Student: The target is a polyhydroxyalkanoic acid system protein from Vibrionaceae.

Target sequence: MTILIERHHDRAHDDITMLSEKIAGQLEQEYGLTWSWHDDKMHIKHSAAKGFLHAEEGKITIQLQLMGFAAAFFATTIESHITEQLDKHLLAS

Starting minibinder sequence: STVKEKVASAMRKMIKAAKAGDDKKVIELLGKLLKEHGSDFVDYLAESKEIFDLADELLDAIGDKKFRRDLKKVFSLLIFVHRLSKLFS

Co-folded model of the target and the binder:
Amino acid sequence: MTILIERHHDRAHDDITMLSEKIAGQLEQEYGLTWSWHDDKMHIKHSAAKGFLHAEEGKITIQLQLMGFAAAFFATTIESHITEQLDKHLLAS
Amino acid sequence: STVKEKVASAMRKMIKAAKAGDDKKVIELLGKLLKEHGSDFVDYLAESKEIFDLADELLDAIGDKKFRRDLKKVFSLLIFVHRLSKLFS
């Protein structure tokens, strides 16, 4: 199952990139998540999901392909959580 | 009787079921928790030491190695998803 979420924002591109790398680095150390930059996208690989974050000027795109147990059981929760958090913070401005 | 207390109570029930070897009950209780409080569960898993510690205790209690591994992977993914979504706050 593939989750695709796009949202507009006012955050600086470099701030999003730096924070994303910090969070991914923490999760890599704790949970074995790997990440790499390719064509201005942060690609992620995880045993339960793979995808990318693409920070453009004024827009963020999050794509996650859920695998196995995550796809079968957690897909709705993951999509709802991301959507609710993004909408909460973007609409509050 | 807060939402956090309801989540913690559900997790303690899951731990009890896991210790009894009843993995089907763990899955059933988890499904109910996600349906009723799923977004809050993700927030607490990432931000609450109490909920994180209960999740770790649940993982330790599950005897089926494949189920434990799969659930651990998903919990780590949920924490990543939460932290990623905070980029916009």

Tutor: All structures here are computed, and the outcomes are predictions from their interfaces rather than measurements.

Student: With the starting design as the reference, what does the binder mutation G31R do?

Tutor: It is predicted to be deleterious. It puts a long, positively charged side chain in place of a glycine in helix 2. Neither version can be placed on the target with confidence, so there are no contacts to explain the difference. Gly31 stays.

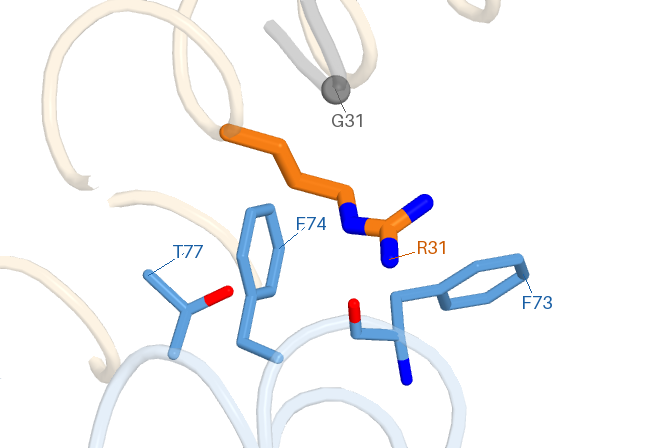
G31R with target Phe73, Phe74 and Thr77, showing the old side chain in gray, the new one in orange and target residues in blue. Each close-up shows one of several predicted models, with close polar atoms joined by dashes; a bond that most other predictions lack is treated as absent in the text.

Student: What about S39E, in helix 3?

Tutor: That mutant is inferior by the score. A small hydroxyl side chain becomes a longer, negative one, but the binder's placement is uncertain before and after, so the cause is unclear.

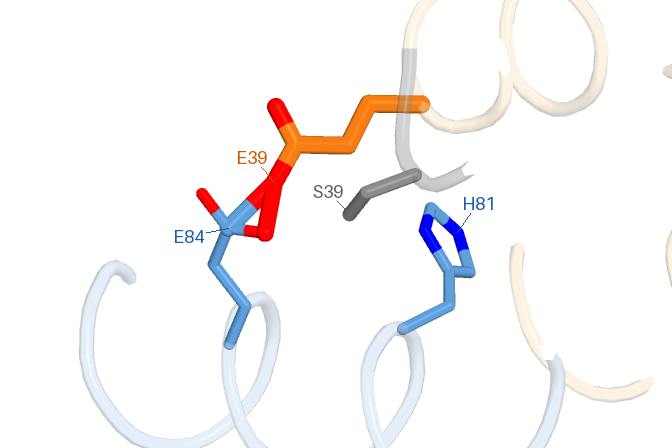
S39E with target His81 and Glu84.

Student: And S39H, at the same position?

Tutor: It too is predicted to be harmful, again without a reliable pose. Glutamate and histidine are both larger than serine, so size may matter here, though that is a tentative inference. The reference keeps Ser39.

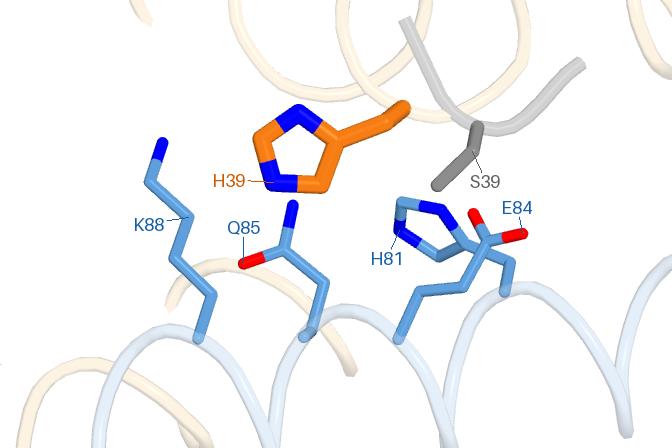
S39H with target His81, Glu84, Gln85 and Lys88.

Student: How does S85N, in helix 5, fare?

Tutor: The prediction is that it destabilizes the complex. Exchanging the hydroxyl for an amide leaves the binding geometry unresolved, so no particular contact can be blamed. The starting design remains the reference.

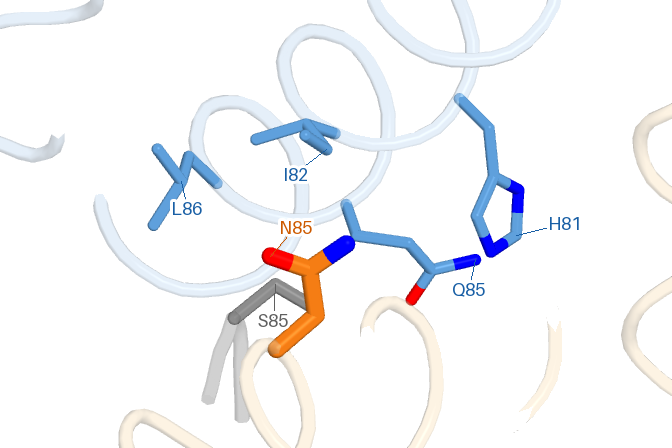
S85N with target His81, Ile82, Gln85 and Leu86.

Student: What happens with S85T?

Tutor: It is predicted to stabilize the complex greatly, and this mutant becomes the reference. The binder now has a credible pose, with Thr85 resting against the target's Ile82 and Gln85. Threonine keeps serine's hydroxyl and adds a methyl group. That compact nonpolar addition plausibly suits the target's isoleucine in a way that asparagine's polar amide does not.

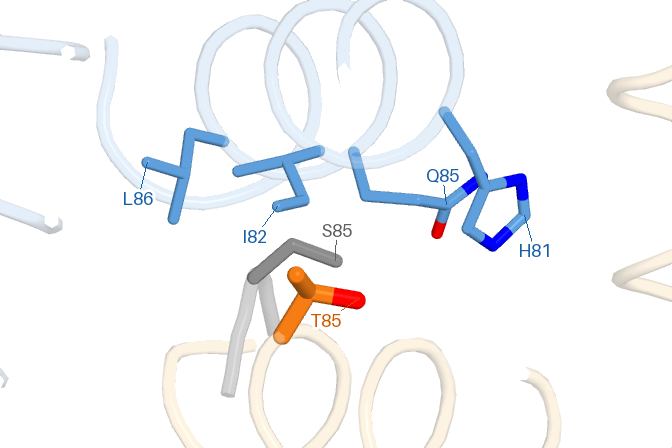
S85T with target His81, Ile82, Gln85 and Leu86.

Student: About a turn back along that helix, what does H82F do?

Tutor: It is predicted to be strongly deleterious. The binder's His82 lies against the target's His81 and hydrogen bonds to it, whereas Phe82 only grazes it. Phenylalanine offers a ring but no nitrogen to donate or accept a hydrogen bond, which suggests that the polar interaction matters here. His82 is retained.

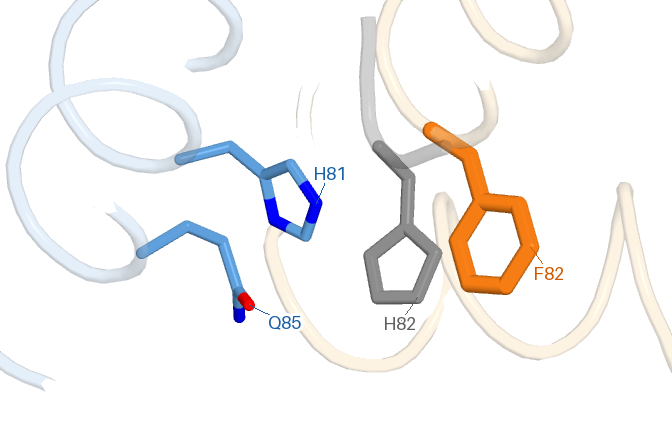
H82F with target His81 and Gln85.

Student: I79R swaps a hydrophobic side chain in helix 5 for a charged one. What follows?

Tutor: The mutation is predicted to be neutral. Ile79 leans on the target's Tyr31, while Arg79 finds no consistent partner. Apparently that contact contributes little, so touching the target need not make a residue important. With nothing gained, the reference keeps Ile79.

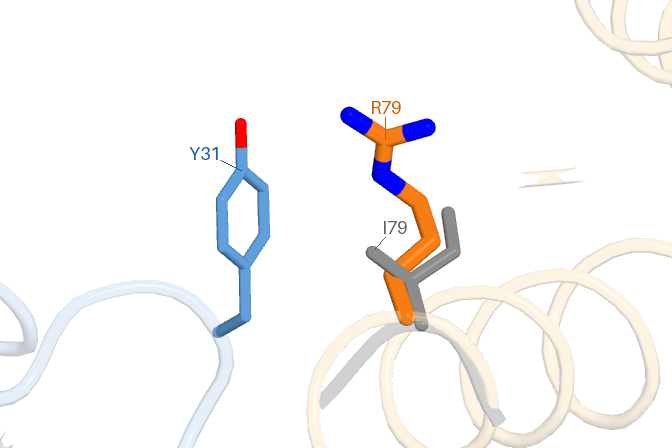
I79R with target Tyr31.

Student: What about D70S, earlier in the same helix?

Tutor: By the score, it is far inferior. Both aspartate and serine sit against the target's Phe69, so the contacts don't account for the drop. The negative charge might help support the binder's own helix, which has lysines nearby, but that is conjecture. Asp70 stays.

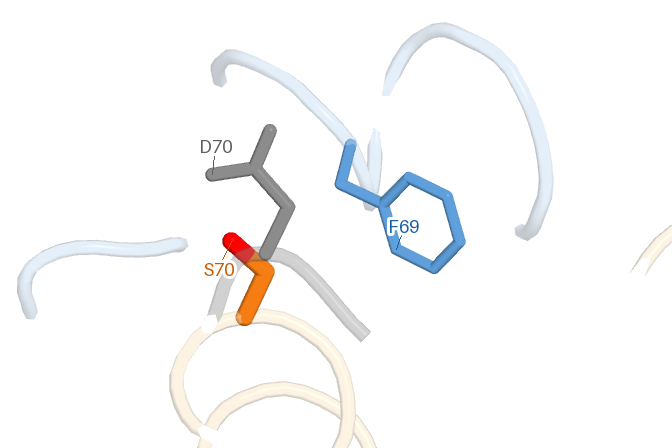
D70S with target Phe69.

Student: And L87H, near the other end of helix 5?

Tutor: It is predicted to destabilize the complex severely. Leu87 nestles against Lys22 and Ile23 on a target helix, and with histidine the binder no longer has a dependable placement. A polar ring is probably a poor match for the isoleucine and the hydrocarbon stem of the lysine. The mutation is dropped.

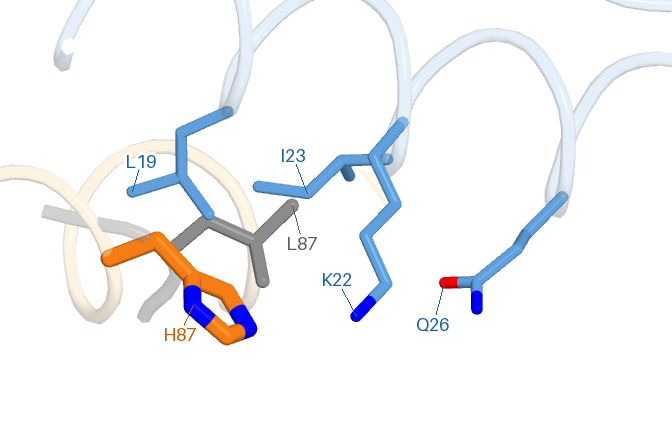
L87H with target Leu19, Lys22, Ile23 and Gln26.

Student: How does R83H, also in helix 5, compare with the reference?

Tutor: It is predicted to be harmful. Arg83 lies along the target's Leu27 and forms a salt bridge with its Glu30. His83 keeps the leucine contact but loses the bridge. Histidine is shorter and mostly uncharged at neutral pH, so the missing charge pair is a likely cause. Arg83 remains.

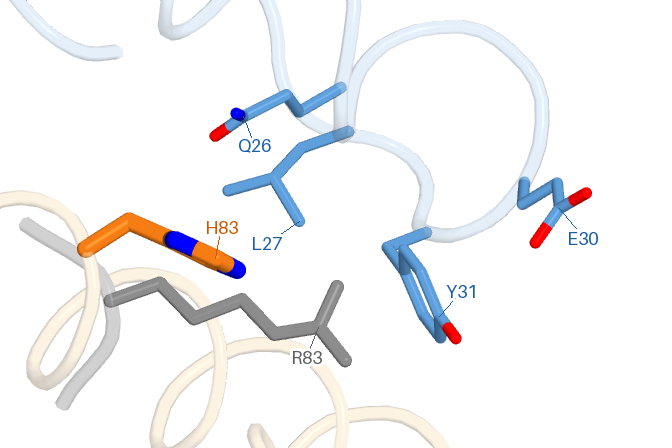
R83H with target Gln26, Leu27, Glu30 and Tyr31.

Student: What is the effect of V74F on that helix?

Tutor: This mutant is markedly inferior by the score. Val74 tucks among the target's Phe69, Ala70 and Phe74, but with phenylalanine the binder's pose becomes uncertain. The patch is hydrophobic, so the trouble is presumably bulk: there may be no room for another ring. The reference is unchanged.

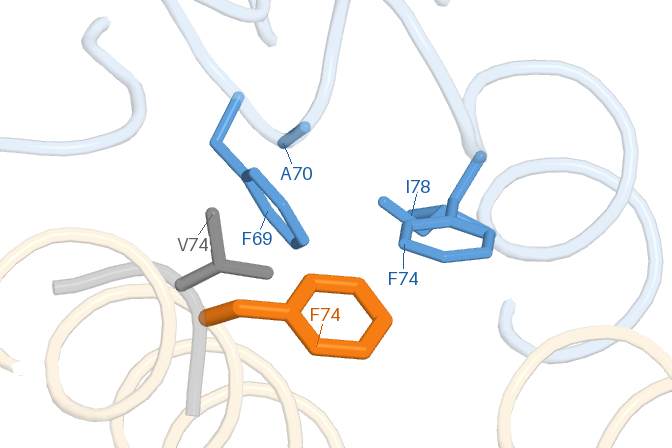
V74F with target Phe69, Ala70, Phe74 and Ile78.

Student: Back at binder position 83, what does R83V do?

Tutor: It is predicted to be very harmful, so Arg83 stays. Valine touches the target's Ile23 and Leu27 but cannot pair with Glu30. Elsewhere, the binder's Phe88 picks up target His89, while its Leu87 loses target Ile23. Both replacements for arginine give up the salt bridge, which supports its importance, and the shifted packing may add to the cost of valine.

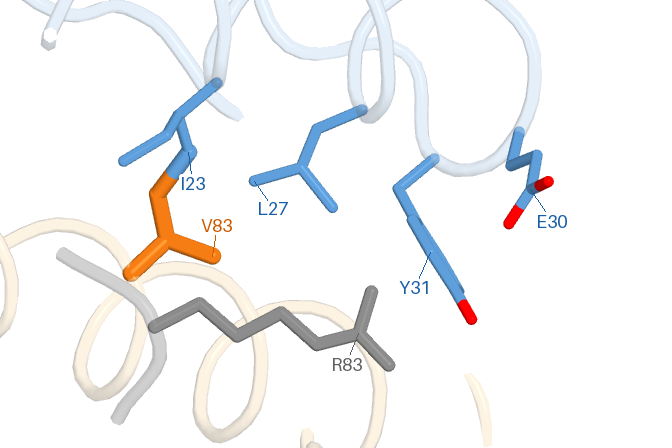
R83V with target Ile23, Leu27, Glu30 and Tyr31.

Student: What about F80I, in the middle of helix 5?

Tutor: It is predicted to be highly beneficial, and it joins S85T in the reference. Phe80 contacts the target's Leu27, Leu33 and Ile44. Ile80 keeps the leucines and exchanges Ile44 for Tyr31 and His46. The binder's Ser76 also gains a hydrogen bond to the backbone of target Tyr31, and its Leu84 reaches target Leu27, although the backbone of its Phe88 loses a hydrogen bond to target Arg11. The smaller, branched side chain may let the helix seat more snugly.

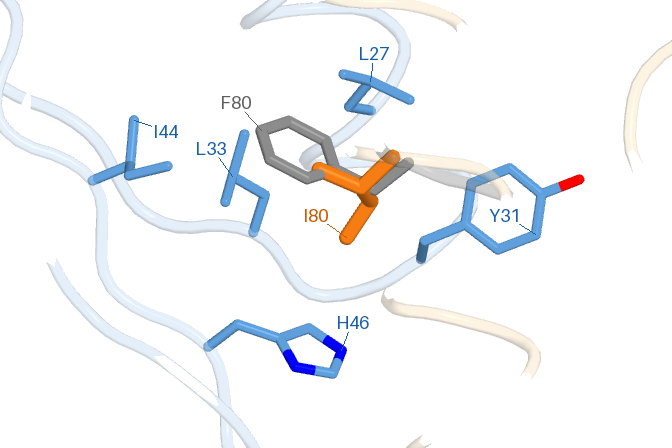
F80I with target Leu27, Tyr31, Leu33, Ile44 and His46.

Student: And V81A, right beside it?

Tutor: That is predicted to be harmless, with no real advantage. Val81 meets the target's Ile78 and Ile82, while alanine reaches only Ile82. Target Leu53 passes from the binder's Phe88 to its Leu87, and Phe88 gains contact with target His9 and a backbone hydrogen bond to target Arg11. These shifts may offset the lost packing. Val81 is kept.

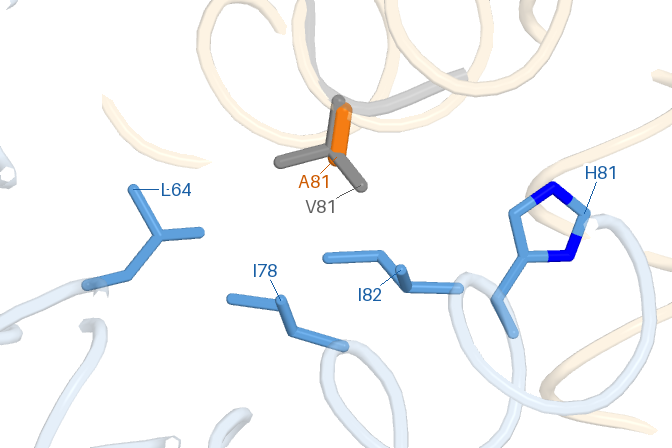
V81A with target Leu64, Ile78, His81 and Ile82.

Student: Returning to binder position 74, how does V74S fare?

Tutor: It is about level with the reference by the score, and is not carried forward. Serine keeps valine's contact with target Phe74 but lets go of Phe69 and Ala70. Meanwhile, the binder's Leu77 gains target Ile78, and the backbone of its Phe88 bonds to target Arg11. The position seems to tolerate shrinking better than enlarging, although V74F is judged against an earlier reference.

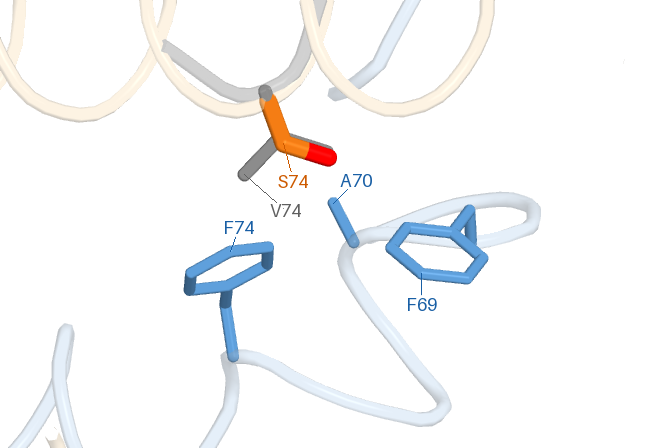
V74S with target Phe69, Ala70 and Phe74.

Student: What does L87I do?

Tutor: It is predicted to be helpful, and this mutant becomes the reference. With Ile80 in place, Leu87 contacts the target's Leu19, Ser20 and Ile23. Ile87 holds on to these and adds Ile16. The backbone hydrogen bond from binder Phe88 to target Arg11 returns, while that from binder Ser76 to the backbone of target Tyr31 goes. Taken with L87H, this suggests a site that prefers an aliphatic side chain, with isoleucine's branching the closer fit.

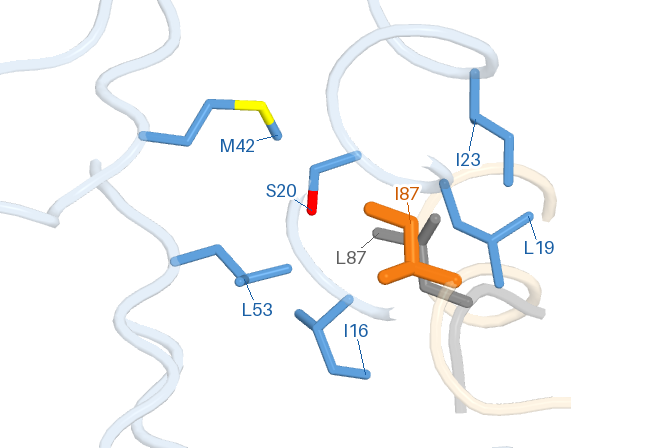
L87I with target Ile16, Leu19, Ser20, Ile23, Met42 and Leu53.

Student: What about F52Y, in helix 4?

Tutor: The predicted effect is neutral. Either ring only brushes the target's Tyr31, so the added hydroxyl appears to have little to do at this edge of the interface. Phe52 stays.

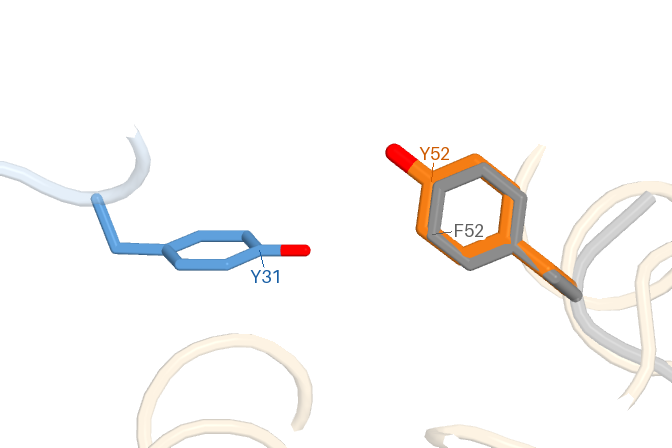
F52Y with target Tyr31.

Student: Which design comes out best overall?

Tutor: The one carrying F80I, S85T and L87I. It is far superior to the starting design by the score, and its interface is modelled with confidence.

Its sequence is: STVKEKVASAMRKMIKAAKAGDDKKVIELLGKLLKEHGSDFVDYLAESKEIFDLADELLDAIGDKKFRRDLKKVFSLLIIVHRLTKIFS

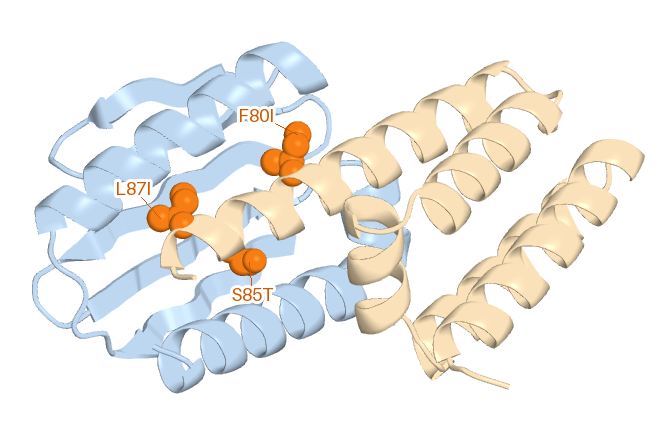
The whole final complex, with the target in pale blue, the binder in pale orange and the side chains changed by F80I, S85T and L87I as orange spheres.

Student: So what does this target want from a binder?

Tutor: The predictions favor a long helix, here helix 5, that lays well-fitted hydrophobic side chains along the target. Isoleucine is preferred at binder position 80, against target Leu27, Tyr31, Leu33 and His46, and at position 87, against the target helix from Ile16 to Ile23. Threonine is preferred at position 85, beside target Ile82 and Gln85. The binder's Phe88 also meets target Ile16, Leu53, Ile60 and Leu86, and its Leu30 and Leu34 cover target Phe73 and Phe74, though no mutant tests those positions.

The predictions also favor particular polar residues around that packing. Binder His82 hydrogen bonds to target His81, and binder Arg83 pairs with target Glu30. Binder Asp70 is favored over serine for reasons the contacts leave open. Binder Ser39 hydrogen bonds to target His81 and Glu84 in the final model, which may be why larger residues fare worse there.

The changes to avoid, by these predictions, are a bulky ring at binder position 74, a polar ring at 87, asparagine at 85, arginine at 31, and losing the hydrogen bond at 82 or the positive charge at 83. There appears to be more freedom at 52, 79 and 81, and a smaller side chain is tolerated at 74.